# A nanobody for a RanBP2-type domain protein

A tryptophan is the most distinctive residue of this site. Its broad indole ring, with an NH that can donate a hydrogen bond, belongs to a short helical stretch that also carries a proline, a threonine and an arginine, with acidic residues in the loops nearby. The target is a RanBP2-type domain-containing protein from Halobacteriales, possibly just one domain of it. All structures and binding effects described here are computed, and none has been measured.

Target sequence: MSVRLTTDGSSPADARRVVIDADDPTARWRWRCPNRHCDWEPTNNHVWCATCASLHGVDPEYWELVDTKTGERVPWGSIELR

Starting nanobody: QVQLVETGGGLVQAGGSLRLSCAASGSNFIITTTGWFRQAPGKEREFVATIRWRDGSAYYADSVKGRFTISRDNGKNMVYLQMHSLKPEDTAIYYCAARVTGRNSGTVSKEYWGQGTQVTVSS

Computed backbone of the complex, before any changes:
Amino acid sequence: MSVRLTTDGSSPADARRVVIDADDPTARWRWRCPNRHCDWEPTNNHVWCATCASLHGVDPEYWELVDTKTGERVPWGSIELR
Amino acid sequence: QVQLVETGGGLVQAGGSLRLSCAASGSNFIITTTGWFRQAPGKEREFVATIRWRDGSAYYADSVKGRFTISRDNGKNMVYLQMHSLKPEDTAIYYCAARVTGRNSGTVSKEYWGQGTQVTVSS
């Protein structure tokens, strides 16, 4: 999994960018939908989770992913999927 | 429906070696990645190693790099974790996990987990 963060002492006003390499086999073990599923897919300006879509009454569309290594929720707008 | 079964766990002295195996079975599935995770008592499950099925590229947690090797046998849907230089802190239940797709072009990947196998490393 390849994640890049700009953490070189930048102020809170600096944009942070996370890169996820789609071919990195660790990516989907680490990055999850908010319900912790691995089978999310990018769609237009957000992410869709196939497992959530199969569950009754669950909205499968999200604008963030969960980083299971840190517990942090990361906005989709801050993520570049390569 | 995919089922994963781990074998090879056991008790071993520090500095020793152990090889874990994971067999994937079922119908209408294609493995895309597999991996090993572990969970020690009172701790959260942590990533150990993963391997991309199509080309065998392997990736490891820093804590096991140089000591553990993940490998696979495409023809048998088997994945292995060879462990060397074992330490007491490697003591955990080791879980095999796999991400798969269906043979039809639905393209939705699913994640399956084994029951786990205990590895105990005594000093």

Numbering runs sequentially along each chain and follows no antibody scheme. Each trial applies a set of swaps to the template, the best design so far. The first template is the starting nanobody, which has no reliably predicted position on the target, so its residues have no contacts to assign.

## The three binding loops

Trial 1 makes Thr32Arg in CDR1 and Ser109Leu in CDR3, replacing small hydroxyl side chains with a long cation and a branched hydrocarbon. The variant scores below the template. It has no dependable pose either, so this pair is not enough to settle the binder.

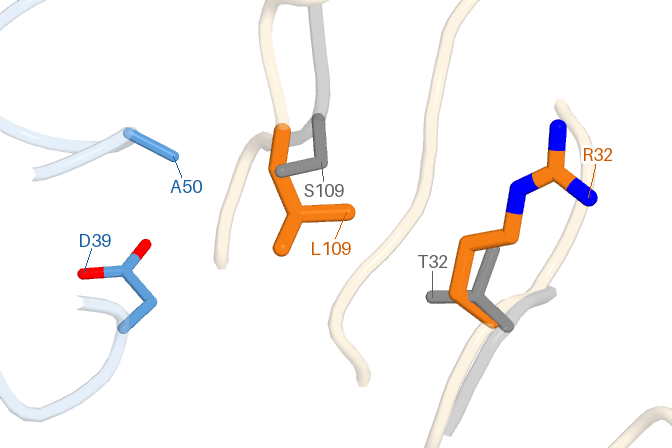
Ser109Leu and Thr32Arg, with the old binder laid onto the new pose, near target Asp39 and Ala50; old side chains are gray, new ones orange and target residues blue. Dashes in these pictures mark polar contacts in a single prediction; a bond that most other predictions lack is treated as absent in the text.

Trial 2 combines Thr34Tyr and Gly35Ala in CDR1, Tyr59Asn in CDR2 and Lys110Ser in CDR3, adding bulk to the first loop and trimming the others. The result is a poorer predicted binder. Its placement stays uncertain, leaving no contacts to explain the drop.

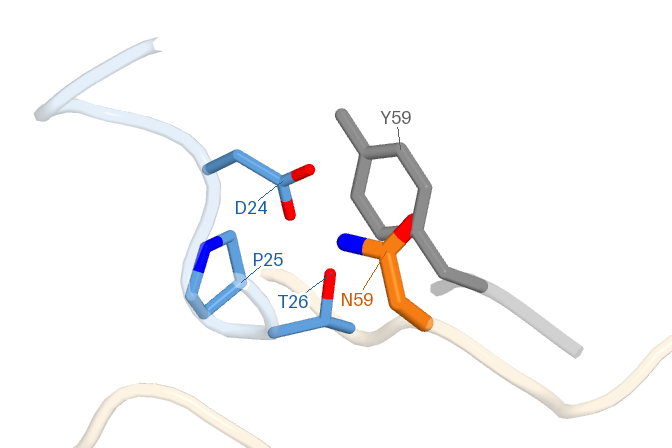
Tyr59Asn with target Asp24, Pro25 and Thr26.

Trial 3 exchanges two CDR2 arginines, neither with a known partner, through Arg52Tyr and Arg54Tyr. It scores below the template and yields no trustworthy pose. Giving up positive charge may be unhelpful against a target rich in aspartate.

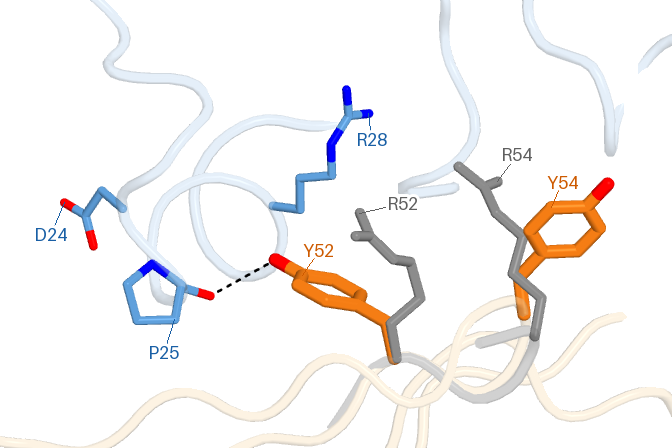
Arg52Tyr and Arg54Tyr, old binder overlaid on the new pose, with target Asp24, Pro25 and Arg28.

In trial 4, Thr50Arg and Tyr59Glu put opposite charges at two neutral CDR2 positions. Predicted binding is poorer, and the model cannot say where either charge would land.

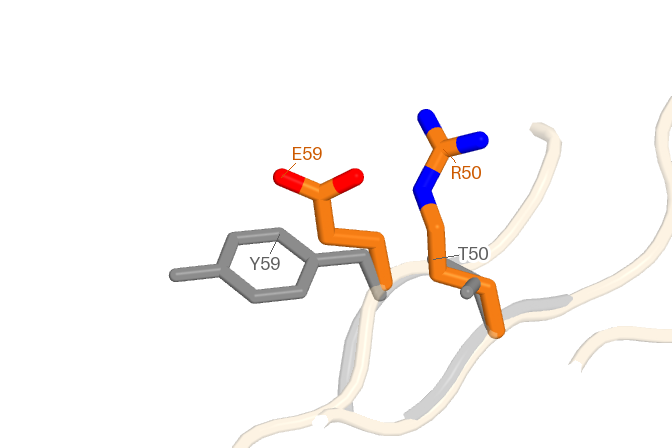
Thr50Arg and Tyr59Glu, old binder overlaid on the new pose, with no target residue close enough to draw.

Trial 5 brings Thr50His and Arg52Leu to CDR2 and Val108His to CDR3, adding two imidazole rings and removing a charge. This set scores below the template, with its docking unresolved.

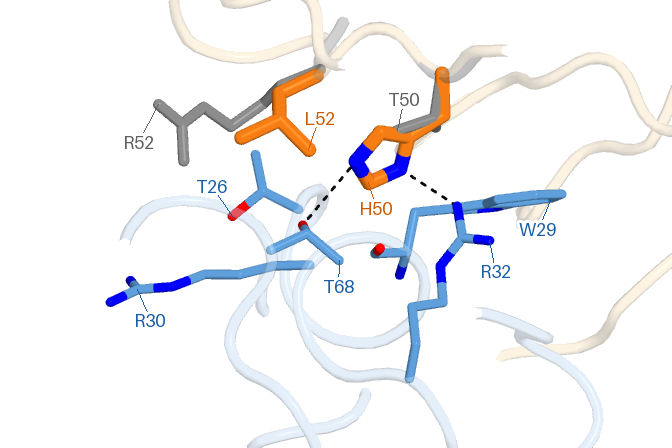
Thr50His and Arg52Leu, old binder overlaid on the new pose, with target Thr26, Trp29, Arg30 and Arg32.

Trial 6 touches every loop with Gly35Asn, Tyr59Leu and Ala97His. Two very small residues become larger and polar, while an aromatic one becomes aliphatic. The variant is a poorer predicted binder, and no firm interface emerges to show why.

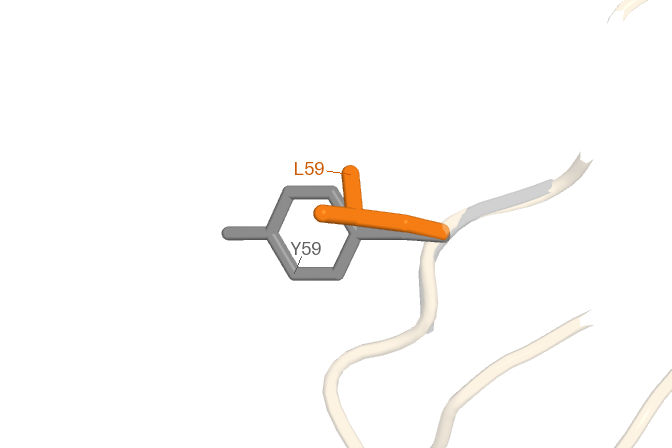
Tyr59Leu, old binder overlaid on the new pose, with no target residue within drawing distance.

Trial 7 uses Gly35Arg, Tyr59Phe and Ser109Ile, adding a long cation to CDR1 and removing a hydroxyl from each of the other loops. The template scores above it. The extra hydrophobic character brings no settled pose.

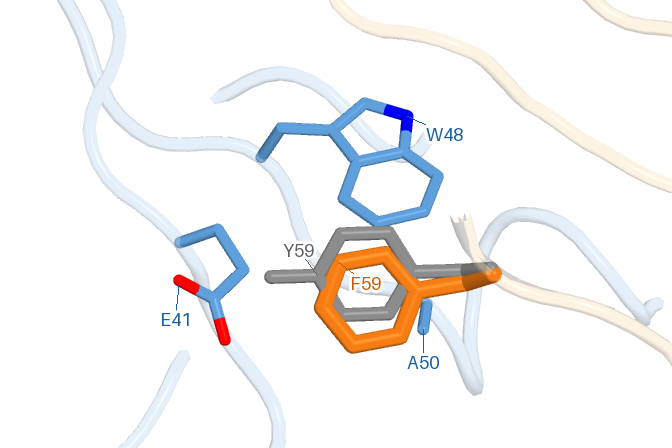
Tyr59Phe, old binder overlaid on the new pose, with target Glu41, Trp48 and Ala50.

## The two ends of CDR3

Trial 8 shortens three CDR3 residues, none with assigned contacts, through Ala97Gly, Lys110Ser and Glu111Asp. The design scores below the template. Without a credible pose, the loss cannot be traced to any one swap.

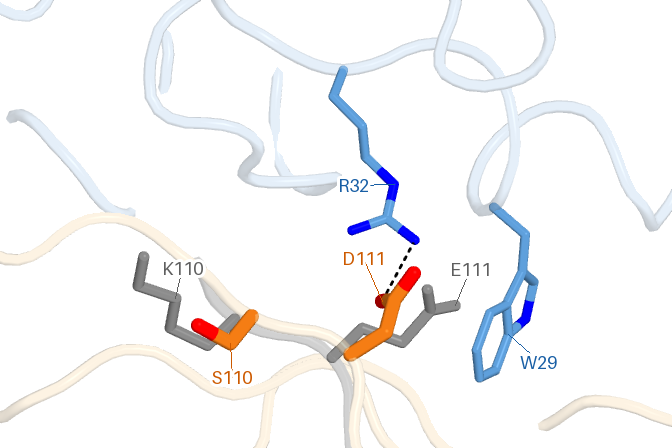
Glu111Asp and Lys110Ser, old binder overlaid on the new pose, with target Trp29 and Arg32.

In trial 9, Arg99Trp and Glu111Val replace a charge at each end of CDR3 with a hydrophobic group. The outcome is a poorer predicted binder whose position remains in doubt.

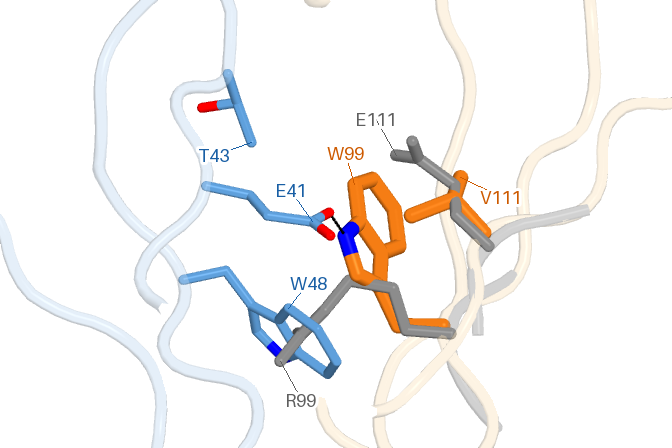
Arg99Trp and Glu111Val, old binder overlaid on the new pose, with target Glu41, Thr43 and Trp48.

Trial 10 joins Arg52Phe in CDR2 to two conservative CDR3 swaps, Arg99Lys and Val108Ile. It scores below the template and is not reliably docked. The starting nanobody remains the template.

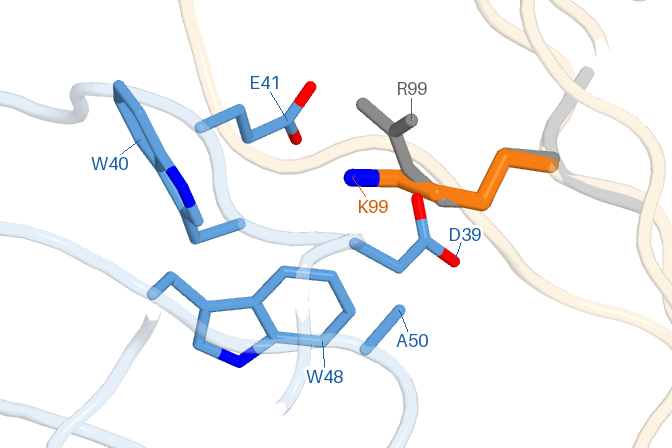
Arg99Lys, old binder overlaid on the new pose, with target Asp39, Trp40, Glu41, Trp48 and Ala50.

Trial 11 makes Thr32Arg, Tyr59Val, Arg99Leu and Ser109Leu, again at positions with no established partners. This variant scores far above the template and replaces it, carrying all four swaps forward.

There is now a confident pose. Binder Leu99 rests against target Arg28 and Trp29, and Val59 lies on target Pro25 and Thr26. Leu109 only grazes target Asp39 and Thr51, while the binder's Arg32 has no consistent partner.

The swaps at 32 and 109 did not help by themselves in trial 1, which points to position 59, position 99 or the combination. Leu99 is chemically plausible, because it can cover the indole and the hydrocarbon stem of target Arg28. Arginine or lysine would bring like charges together there, and tryptophan may be too bulky, although no trial tests this position alone.

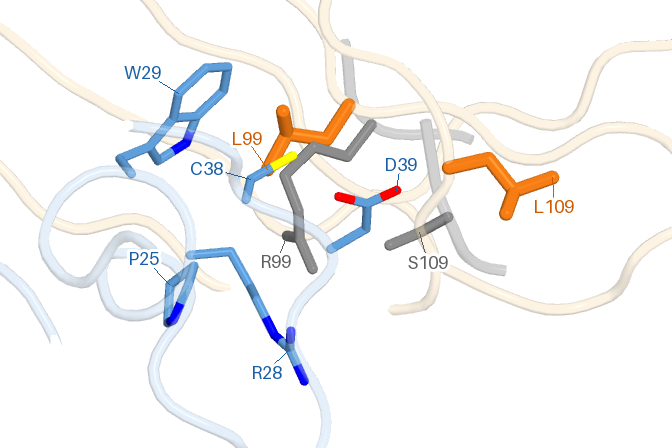
Arg99Leu and Ser109Leu with target Pro25, Arg28, Trp29, Cys38 and Asp39.

## Around the target's indole ring

Trial 12 introduces Gly35Arg, Ala97Asp and Leu109Phe. In the template, Gly35 brushes target Trp29, Ala97 sits against the same residue, and Leu109 lightly meets target Asp39 and Thr51. The variant is a far poorer predicted binder, and the defined pose disappears. A likely reason is that larger, charged groups crowd the indole where glycine and alanine left room, though Phe109 may share the blame.

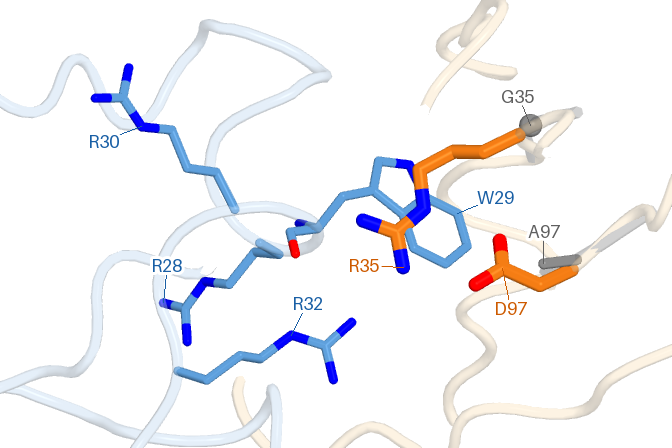
Gly35Arg and Ala97Asp, modelled on the template's pose, with target Arg28, Trp29, Arg30 and Arg32.

Trial 13 makes Thr50Phe, Ala97Met and Leu109Phe. Binder Thr50 contacts target Pro25, Thr26 and Trp29 and hydrogen-bonds to that tryptophan. Ala97 also lies against Trp29, and Leu109 is at the margin. The design scores far below the template and can no longer be placed reliably. All three new side chains are hydrophobic, so that property alone is not enough. Added bulk probably spoils the fit, and phenylalanine cannot replace the threonine's hydroxyl.

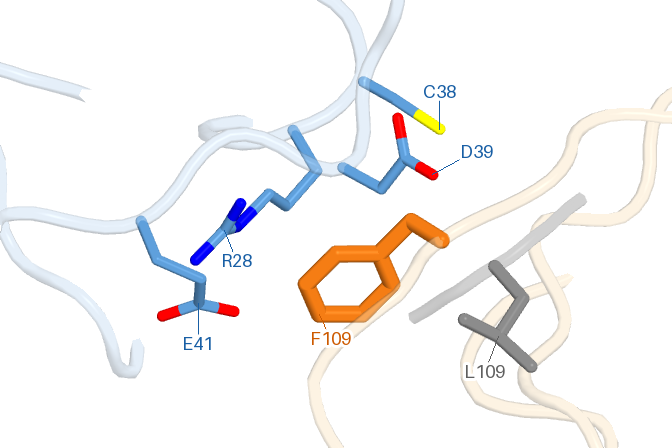
Leu109Phe, modelled on the template's pose, with target Arg28, Cys38, Asp39 and Glu41.

## The surface facing Pro25 and Thr26

Trial 14 combines Val59Tyr, which restores the original residue, with Gly102Arg and Val108Thr in CDR3. Val59 contacts target Pro25 and Thr26, Gly102 has no steady partner, and Val108 skims target Asp39. The variant is a far better predicted binder and becomes the template.

Tyr59 lies against target Thr26, Arg102 finds no lasting contact, and Thr108 still only skims Asp39. More changes elsewhere. Binder Arg32 now meets target Pro25, and Thr33 gains packing on Thr26 and a hydrogen bond to Trp29. Meanwhile, binder Thr50 loses Pro25, and Arg52 loses a hydrogen bond to the backbone of target Asp23.

The gain may come from a reseating that engages CDR1, but it cannot be assigned to one swap. Since valine at 59 proves dispensable, Leu99 looks the likelier contributor in trial 11.

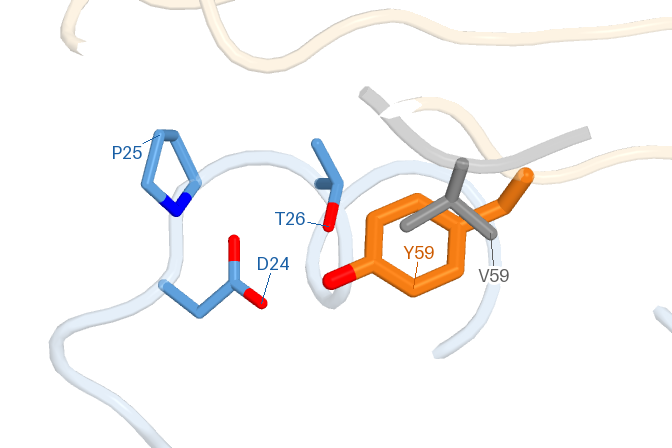
Val59Tyr with target Asp24, Pro25 and Thr26.

Trial 15 makes Thr33Ala, Thr50Leu and Arg52Ser. Both threonines contact target Thr26 and Trp29 and hydrogen-bond to the latter, and Thr33 also reaches Pro25. Arg52 lies along target Asp24, Pro25 and Thr26, forming a salt bridge with Asp24. The variant scores far below the template, with no dependable pose left. Removing both hydroxyls and the positive charge probably strips away interactions that orient the binder, though their separate contributions are unknown.

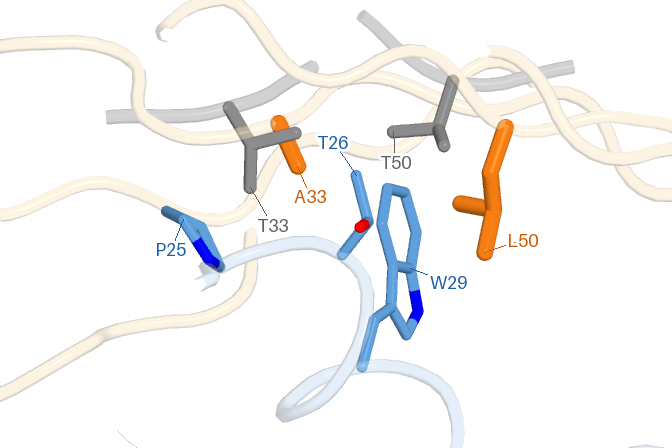
Thr33Ala and Thr50Leu with target Pro25, Thr26 and Trp29.

Trial 16 pairs Thr33Val with Leu109Val. Thr33 makes the contacts just described, and Leu109 in this template leans on target Arg28. Predicted binding is far poorer, and the pose becomes uncertain. Valine has nearly the shape of threonine but a methyl in place of the hydroxyl, so, as with alanine, the missing hydrogen bond is a likely cause. The shorter residue at 109 may also fail to reach Arg28.

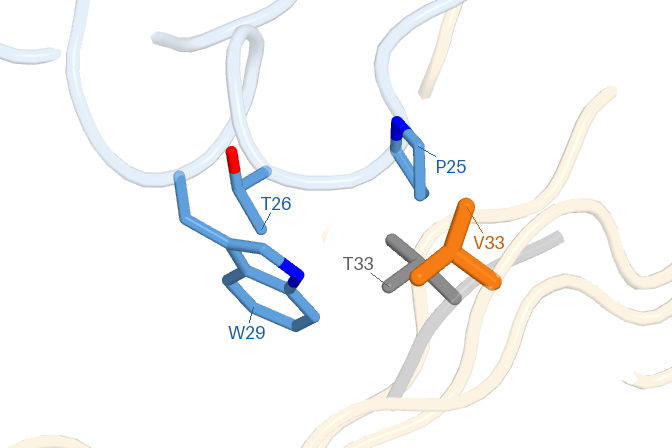
Thr33Val with target Pro25, Thr26 and Trp29.

Trial 17 changes the CDR1 residues on either side of Thr33 with Arg32Lys and Thr34Val. Binder Arg32 rests on target Pro25, while Thr34 makes only glancing contact with Trp29. This design scores above the template, and both swaps are kept. Lys32 still rests on Pro25 and Val34 still only grazes Trp29, so the contacts do not explain the gain. The same threonine-to-valine exchange that accompanied a large loss at 33 is tolerated at 34, perhaps because this hydroxyl had no bond to the target.

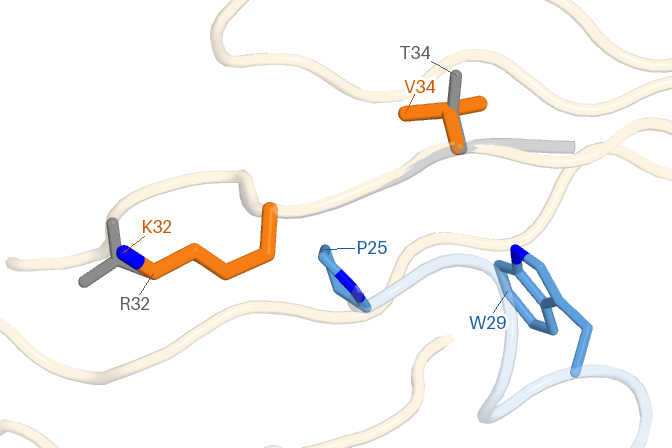
Arg32Lys and Thr34Val with target Pro25 and Trp29.

## The whole interface

The design from trial 17 is the best overall. It has a confidently modelled interface and is a far better predicted binder than the starting nanobody, from which it differs by Thr32Lys, Thr34Val, Arg99Leu, Gly102Arg, Val108Thr and Ser109Leu.

Final nanobody: QVQLVETGGGLVQAGGSLRLSCAASGSNFIIKTVGWFRQAPGKEREFVATIRWRDGSAYYADSVKGRFTISRDNGKNMVYLQMHSLKPEDTAIYYCAALVTRRNSGTTLKEYWGQGTQVTVSS

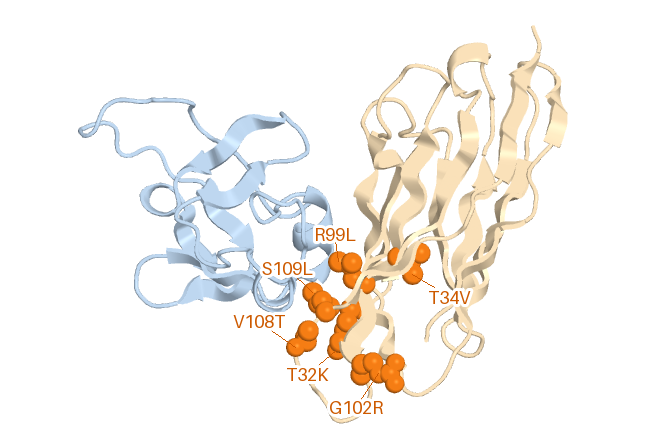
The final complex, with the target pale blue, the binder pale orange and side chains that differ from the start as orange spheres.

The predictions favor a close-fitting enclosure for target Trp29. Binder Thr33 and Thr50 supply compact side chains and hydrogen bonds, while framework Phe37, Ala97, Leu99 and Glu111 pack against the tryptophan. Medium-sized aliphatic residues suit 99 and 109, where both leucines meet target Arg28 and Leu99 also reaches Cys38. Binder Lys32 and Tyr59 cover target Pro25 and Thr26, respectively.

Around this core, the models favor complementary charges. Binder Arg52 forms a salt bridge with target Asp24, and binder Glu111 forms one with target Arg32. Binder Arg54 adds a hydrogen bond to the backbone of target Asp23.

Because every trial changes several residues, the cautions are inferences. The predictions favor keeping the hydroxyls at 33 and 50 and the charges at 52 and 111. They argue against positive charge at 99, and against bulky or charged side chains at 35 and 97, where the target's tryptophan appears to need the room.